# Shaping a minibinder for a Saprospira transglutaminase-like enzyme

A phenylalanine at the very end of the target chain marks this site, which also offers several tyrosines and positively charged side chains. The target is a transglutaminase-like enzyme and predicted cysteine protease from Saprospira, and the binder is a helical protein of 93 residues.

Target sequence: MQELAPYLASSYFIESDHPDIQEFAKKVSAQAKTPAEKVQALYYAVRDGWRYYPYHLRLKKEALRASYILQKDYGYCVEKSVLFASCLRAIGLPARLGFANVRNHLATKKVEEYLRTDLMVFHAYTEVFLHHRWIKLTPVFNKTLCEHLNVAPLDFNGQDEAIFQESDKSGQPFMSYEKEYGHFADLPLALFVRELRHYYPHIFEQRIQRKDIIVDF

Starting binder: DFDDLEDLLDDVEEKIISFFFKNDIDDFDLILEFRSALLKGDSPRLRKILKVLKKKFKNPEDFEELKDAIVEVGEEYLDEEDFEKFKKIIYSQ

Predicted starting complex, target first:
């Protein structure tokens, strides 16, 4: 017997009891008749309502709460997965976060220059309990980004997992899944920050060494 | 202090990101350059970037709204002396 209660509860980051999250999730899923259709509606609303933008990761914990993310119109994979999981729990569906390190073969030069690697550390997805199993869903790369990259957007048909495959339709490398962190009822912020510091130290060095800088206009 | 400066930079950057997406501007390097110039208090570089941004916005009203939003963030975080200098730079274009 699967223990689902931790994945139905509101938590600090997965703010499923927040009034704005409740209102959004219920409005988006209002016309859907089945749980699978409700998940589809929320999947596409999050995938395409928040443009993927990986160059501004704010690690202040208040900025990673679902209600904060809801007020933006862009987000990073962690932010979009937190929002999606919060919406799923808001409509009574068990949801949890999953993370992996993923090598991105989509040749996004600007992301690689920012991170100084093609390794996306702590790439996030959401699992929803549907059809008596956990299904992995990744409502992260919005449709317009996929069109720019000349790749098919990742769809959810209500049944099958929506995760990036290791090869594209032509057999070329797409995503290589390396380290898997497992699943979590809430965002493991300390682990997330630790992994980012380990793999992207240059981003954190800039923040740490600014204590003597004075704003001088 | 340092946390206030980082919050200023983050809040300003978030405004710029939102207006870029609203106006279909994809030159994201300009956002990072603006953040860097703001961090260093590099007024000539900030003015130069603002001049480039003005040309990128097809809707001049949206560029004015962006400048207003940035100034509002500055007012929250900066003391009166620094804020008046900041405001003059942001509205220079």
């Amino acid at each position: 017997m699967q223990e689902l209660a931790p994945y139905l509860a509101s938590s600090y980051f997965i703010e499923s009891d927040h009034p704005d999250i409740q209102e959004f999730a219920k409005k988006v899923s209002a016309q859907a008749k089945t749980p699978a259709e409700k998940v589809q509606a929320l999947y596409y609303a999050v995938r395409d309502g928040w443009r993927y933008y990986p160059y501004h990761l704010r690690l202040k914990k208040e900025a990673l709460r679902a209600s904060y993310i809801l007020q933006k119109d862009y987000g990073y994979c962690v932010e979009k997965s937190v929002l999606f999981a919060s919406c799923l729990r808001a409509i009574g569906l068990p949801a949890r976060l999953g993370f992996a390190n993923v090598r991105n073969h989509l040749a996004t030069k600007k992301v690689e220059e920012y991170l100084r690697t093609d390794l996306m550390v702590f790439h996030a997805y959401t699992e929803v309990f549907l059809h008596h199993r956990w299904i992995k869903l990744t409502p992260v790369f919005n449709k317009t980004l996929c069109e720019h990259l000349n790749v098919a957007p990742l769809d959810f048909n209500g049944q099958d997992e929506a995760i990036f495959q290791e090869s594209d339709k032509s057999g070329q490398p797409f995503m290589s899944y390396e380290k898997e962190y497992g699943h979590f009822a809430d965002l493991p912020l300390a682990l997330f920050v630790r992994e980012l510091r380990h793999y992207y130290p240059h981003i954190f060095e800039q923040r740490i060494q600014r204590k003597d800088i004075i704003v001088d206009f | 202090d340092f946390d206030d400066l980082e919050d200023l930079l983050d809040d300003v950057e978030e405004k710029i990101i939102s207006f870029f997406f609203k106006n279909d501007i994809d030159d994201f390097d300009l956002i990072l350059e603006f953040r860097s110039a703001l961090l260093k208090g590099d007024s000539p570089r900030l003015r130069k970037i603002l001049k480039v941004l003005k040309k990128k916005f097809k809707n001049p009203e949206d560029f004015e709204e962006l400048k207003d939003a940035i100034v509002e963030v500055g007012e929250e975080y900066l003391d009166e002396e620094d804020f008046e200098k900041f405001k003059k730079i942001i509205y220079s274009q």

Every structure and binding effect here comes from computation, not experiment.

At the start, the binder's helix 1 sets acidic residues against target H56, R58 and K60, and rests I17 and F21 on target Y53 and Y74. Helices 2, 3 and 5 gather around that terminal phenylalanine, target F217. Below, residues belong to the binder unless marked as the target's.

## Mutant 1

What does L9F+F21N do to the predicted strength of the complex?

Result: It weakens it, so the starting design remains the running best. In helix 1, L9 has no stable contact, while F21 lies against target R51, Y53 and Y74. Losing that ring is a plausible cause, but the mutant cannot be placed reliably, so its contacts are unknown.

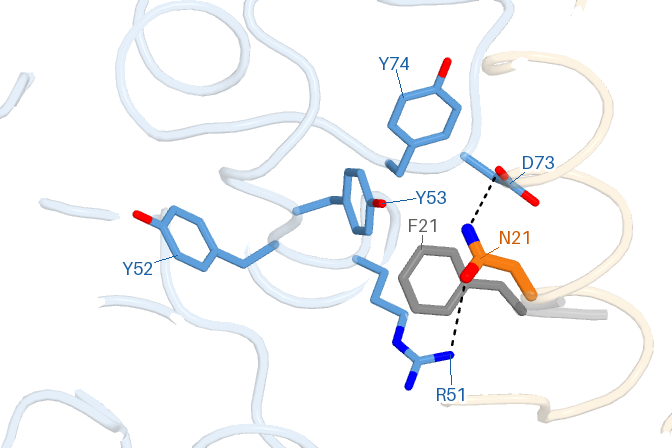
F21N near target R51, Y53 and Y74, with the old side chain gray, the new one orange and target residues blue. Only one of the repeated predictions is pictured each time, with dashes for its possible hydrogen bonds; the text follows the consensus of the predictions, so the two can differ.

## Mutant 2

Is E6D+D10T+D29Q predicted to be affinity-enhancing, affinity-reducing or affinity-neutral?

Result: Affinity-reducing. In helix 1, the shorter D6 pairs with target R58 instead of R207, while T10 loses the salt bridge to target R58 and contact with H56. Q29 in helix 2 reaches target K110. The whole binder also shifts, making blame hard to assign.

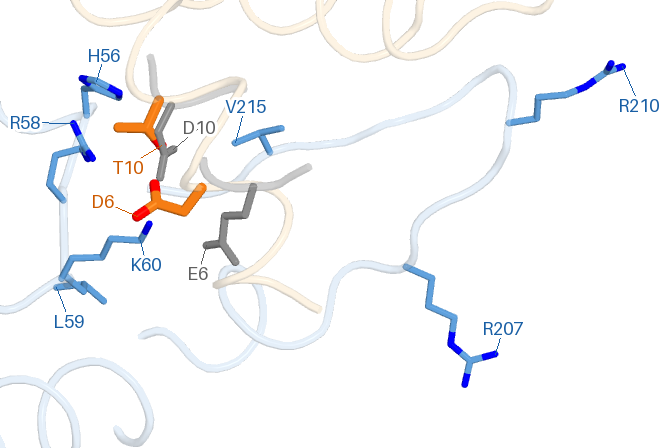
D10T and E6D near target H56, R58 and R207.

## Mutant 3

Is predicted binding impaired by L32F+S36E+D82N?

Result: Not at all; it's enhanced, and all three changes carry forward. In helix 2, L32 only grazes target Y55, whereas F32 rests against it. E36 makes no stable contact, and N82 in helix 5 just brushes target V215 and F217. The aromatic pairing is the likeliest explanation, though it is not tested alone.

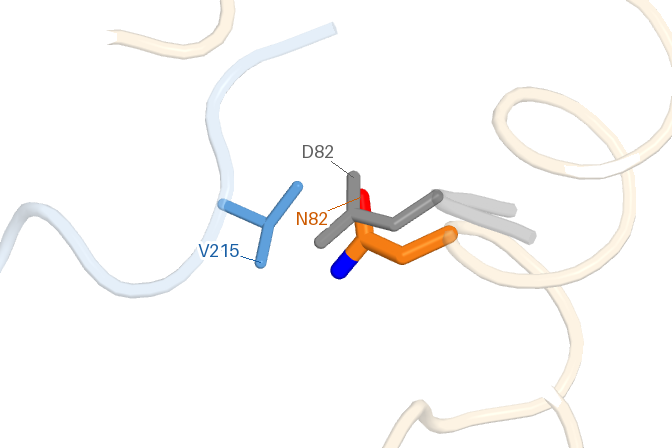
D82N near target V215.

## Mutant 4

Is F28P+L53I expected to be affinity-enhancing or affinity-reducing?

Result: Expected to be enhancing, and both changes join the running best. P28 keeps contact with target Y53 and Y55 and adds K110, while F32 gains target Y114. Proline often suits a helix's first turn and may settle helix 2. I53 in helix 3 has no stable target contact but could act indirectly.

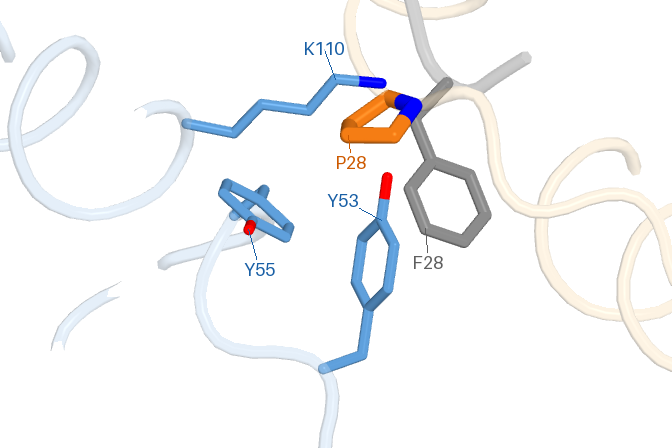
F28P near target Y53, Y55 and K110.

## Mutant 5

What does D11E+I89T do to the modelled strength of the complex?

Result: It weakens it. E11 retains the salt bridge to target R58, but the smaller, polar T89 in helix 5 loses contact with target F217. Reduced cover for that ring may matter, as may the longer acid.

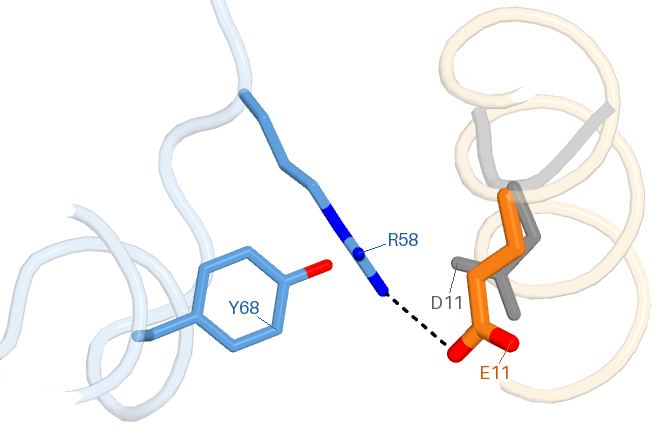
D11E near target R58 and Y68.

## Mutant 6

How would you categorise the predicted effect of F21V+P28L+F32T on affinity: enhancing, reducing or neutral?

Result: Reducing. V21 keeps the backbone hydrogen bond to target R51 but no longer reaches target Y74. L28 loses target K110, and T32 loses target Y55 and Y114. Small branched side chains probably cannot cover these tyrosines as the rings do.

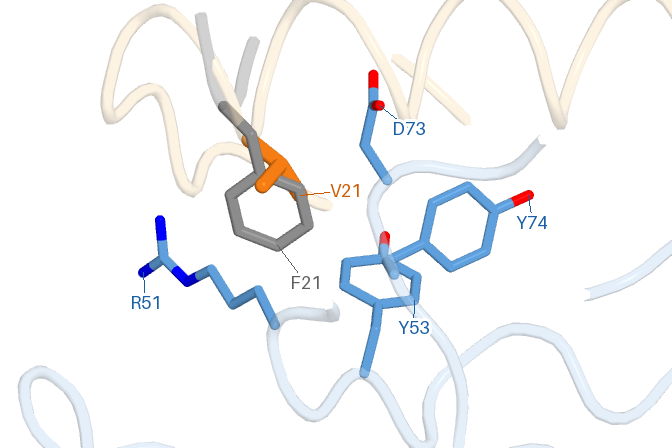
F21V near target R51, Y53 and Y74.

## Mutant 7

Is computed binding impaired by D11E+D27Y+S43E?

Result: Yes, impaired. E11 again pairs with target R58. Loop position 27 and helix 3 position 43 lose only glancing contacts, with target K110 and F217 respectively. The contacts do not explain this result.

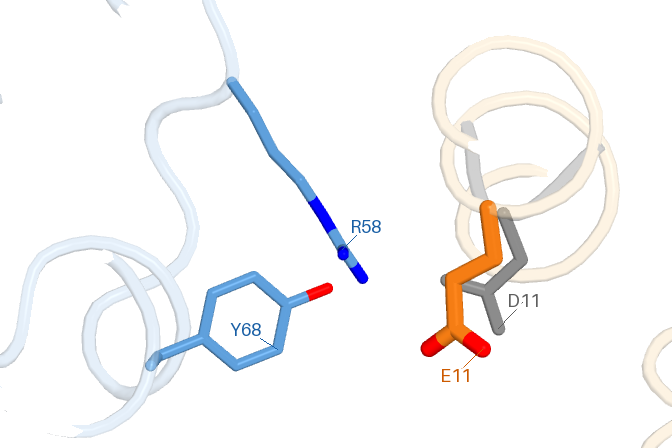
D11E beside target R58 and Y68.

## Mutant 8

Is F2L+F21Q+D29I expected to enhance or reduce affinity?

Result: Expected to reduce it. L2 in helix 1 gains target R210, and I29 gives up a faint contact with target K110. Q21 keeps contact with target R51 but loses the backbone hydrogen bond and both tyrosines, which again suggests that the ring matters.

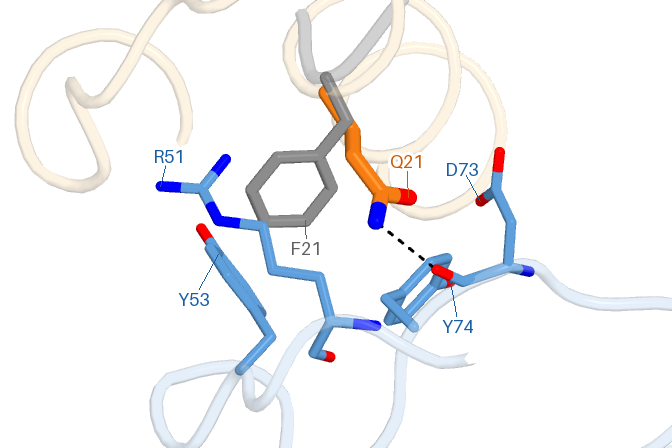
F21Q near target R51, Y53 and Y74.

## Mutant 9

What does I31L+F32M+L39F do to the predicted strength of the complex?

Result: It weakens it. All three sit in helix 2. Position 31 still grazes target Y53, while M32 keeps target Y114 but loses Y55. The bulky F39 meets target R207 and I208 instead of R210 and loses its backbone hydrogen bond to target I214. Either of the last two changes could contribute.

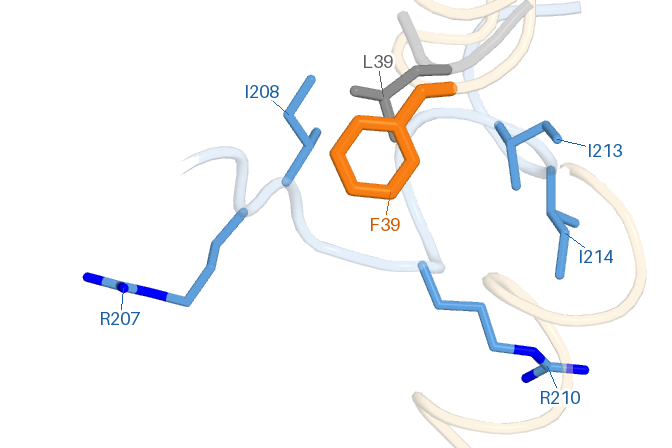
L39F near target R207, I208, R210 and I214.

## Mutant 10

Where does the prediction place L8F+P28H+N82Q: affinity-enhancing, affinity-reducing or affinity-neutral?

Result: About neutral, so the running best stands. H28 touches the same target residues as proline, and F8 in helix 1 makes no stable contact. The longer Q82 hydrogen-bonds to target D216 and the backbone of F217, while L5 loses target I214. New hydrogen bonds need not bring a net gain.

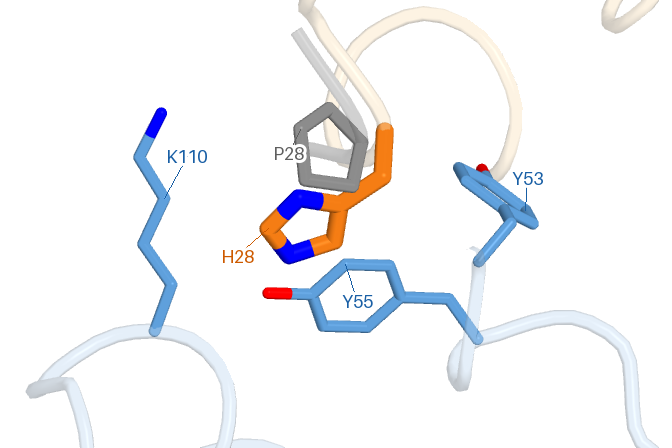
P28H near target Y53, Y55 and K110.

## Mutant 11

Is modelled binding impaired by L5Y+D27E+F32W?

Result: Yes, impaired. In helix 1, position 5 moves from target K211 and I214 to I213 and V215. E27 loses a slight contact with target K110, and W32 retains target Y55 and Y114. The larger side chains may fit less well, but the contacts show no clear cause.

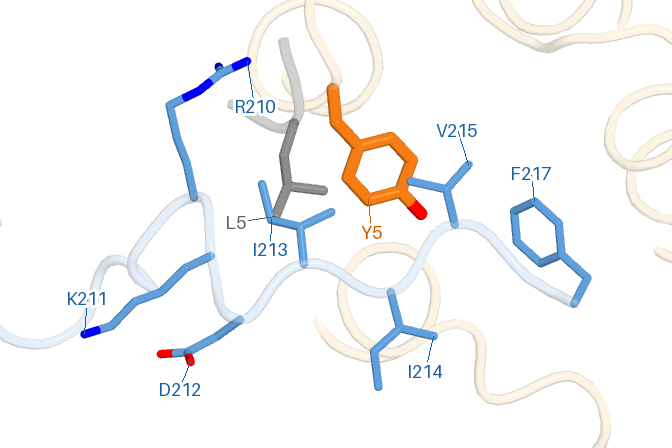
L5Y near target K211, I213, I214 and V215.

## Mutant 12

Is D29G+L39V+F86I expected to be affinity-enhancing or affinity-reducing?

Result: Expected to be neither, and the changes are not kept. V39 loses target R210 and the backbone bond to I214, I86 in helix 5 loses target F217, and G29 no longer brushes target K110. A new salt bridge from D26 to target K110 may compensate.

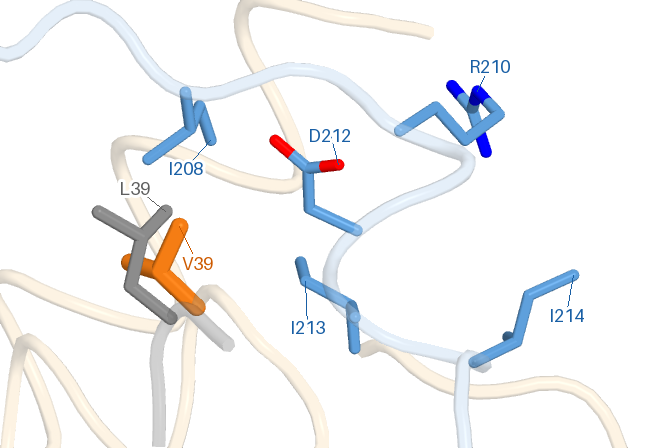
L39V near target R210, I213 and I214.

## Mutant 13

What does F2L+E6L+L39A do to the computed strength of the complex?

Result: It strengthens it, and this becomes the running best. Where F2 only grazes target K211, L2 lies against target R210 and I213. L6 trades a salt bridge with target R207 for nonpolar contact with I213. A39 gives up target R210 but makes backbone-to-backbone hydrogen bonds with target V215 as well as I214.

Alanine plausibly lets the target's tail come closer while the leucines cover it, although no mutant separates these effects.

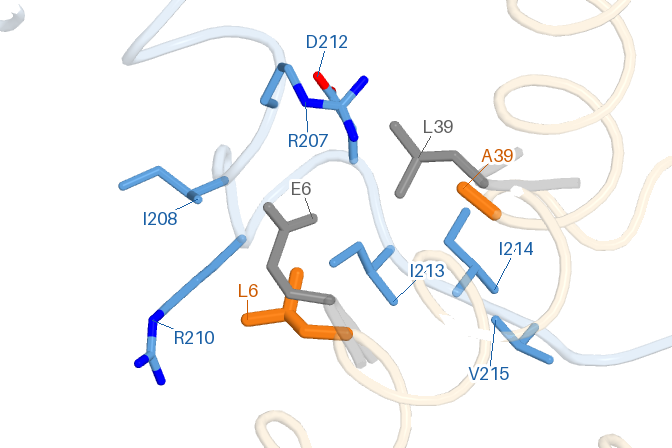
L39A and E6L near target R207, I213, I214 and V215.

## Mutant 14

Is S18K+F21W+I89M predicted to be affinity-enhancing, affinity-reducing or affinity-neutral?

Result: Strongly affinity-reducing. K18 in helix 1 loses serine's hydrogen bond to target D73. W21 still touches target R51 but loses the backbone bond and both tyrosines, suggesting that a larger ring fits poorly. M89 loses contact with target F217, as does L46.

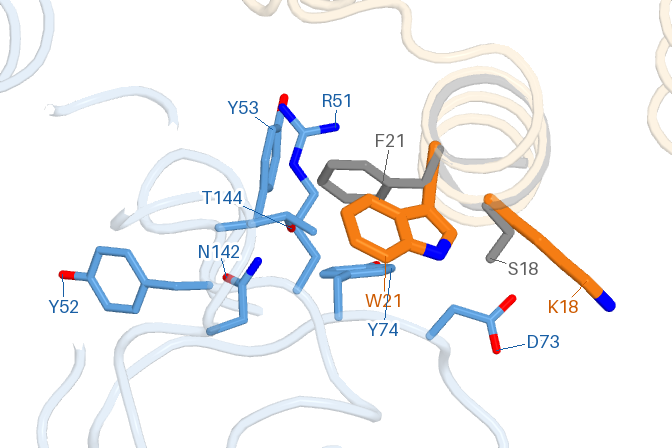
F21W and S18K near target R51, Y53, D73 and Y74.

## Mutant 15

Is predicted binding impaired by D7W+S43L+L46W?

Result: Yes, severely. W7 touches target K60 but cannot replace aspartate's salt bridges to target R58 and K60. Further along helix 1, E13 and E14 lose their hydrogen bonds to target H56. In helix 3, L43 loses a faint contact with target F217, which W46 still meets. Disruption of the polar network is a likely cause.

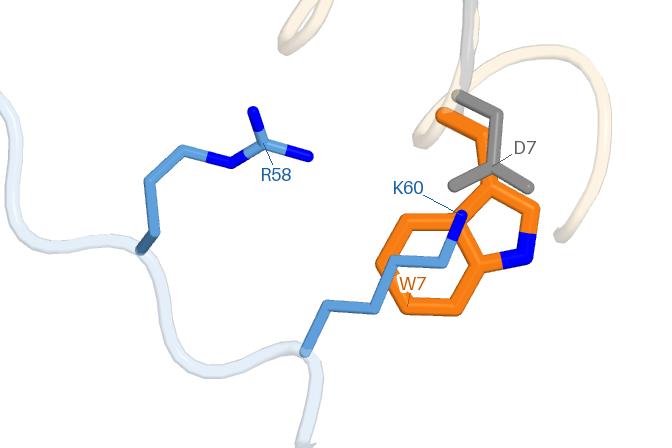
D7W near target R58 and K60.

## Mutant 16

Is D10H+F21W expected to enhance or reduce affinity?

Result: Expected to reduce it greatly. H10 loses the salt bridge to target R58 and hydrogen-bonds to target H56, while E13 and E14 lose their own bonds to that histidine. W21 again loses target Y53 and Y74 and the backbone bond to R51. Both parts of helix 1 appear to suffer.

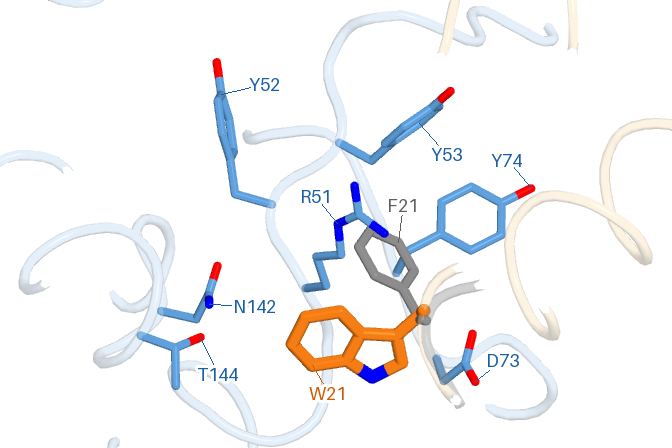
F21W near target R51, Y53, D73 and Y74.

## What this target wants

The overall best is mutant 13, predicted to bind far better than the starting design. It carries F2L+E6L+F28P+L32F+S36E+L39A+L53I+D82N.

Final binder: DLDDLLDLLDDVEEKIISFFFKNDIDDPDLIFEFREALAKGDSPRLRKILKVIKKKFKNPEDFEELKDAIVEVGEEYLDEENFEKFKKIIYSQ

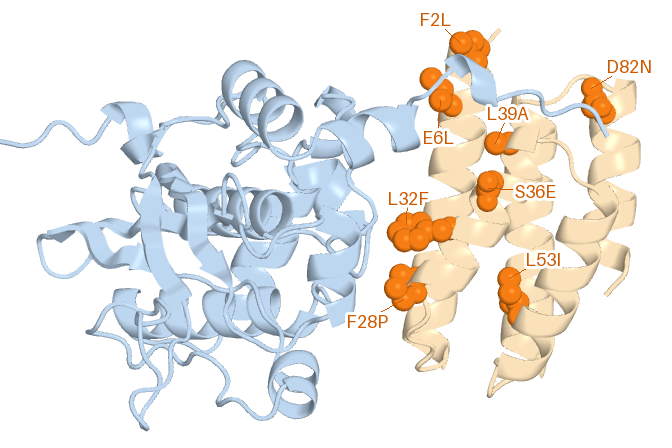
The final complex, with the target pale blue, the binder pale orange and side chains that differ from the start as orange spheres.

The predictions favor an acidic face on helix 1, with D7, D10, D11, E13 and E14 engaging the target's H56, R58 and K60 patch, and S18 bonding to target D73. They favor phenylalanine at 21, alongside I17, against target Y53 and Y74, and at 32 against target Y55 and Y114. Proline suits position 28, where histidine also appears tolerated.

At the target's tail, they favor leucines at 2, 5, 6 and 9 around target I213, and a small alanine at 39 where the backbones pair. L38, L46, N82, K85, F86 and I89 form a largely nonpolar cradle for target F217, although F86 seems replaceable.

The predictions argue against removing the charge at 7 or 10, adding bulk at 39, or replacing F21, F32 or I89. Because every mutant combines changes, each of these preferences remains an inference.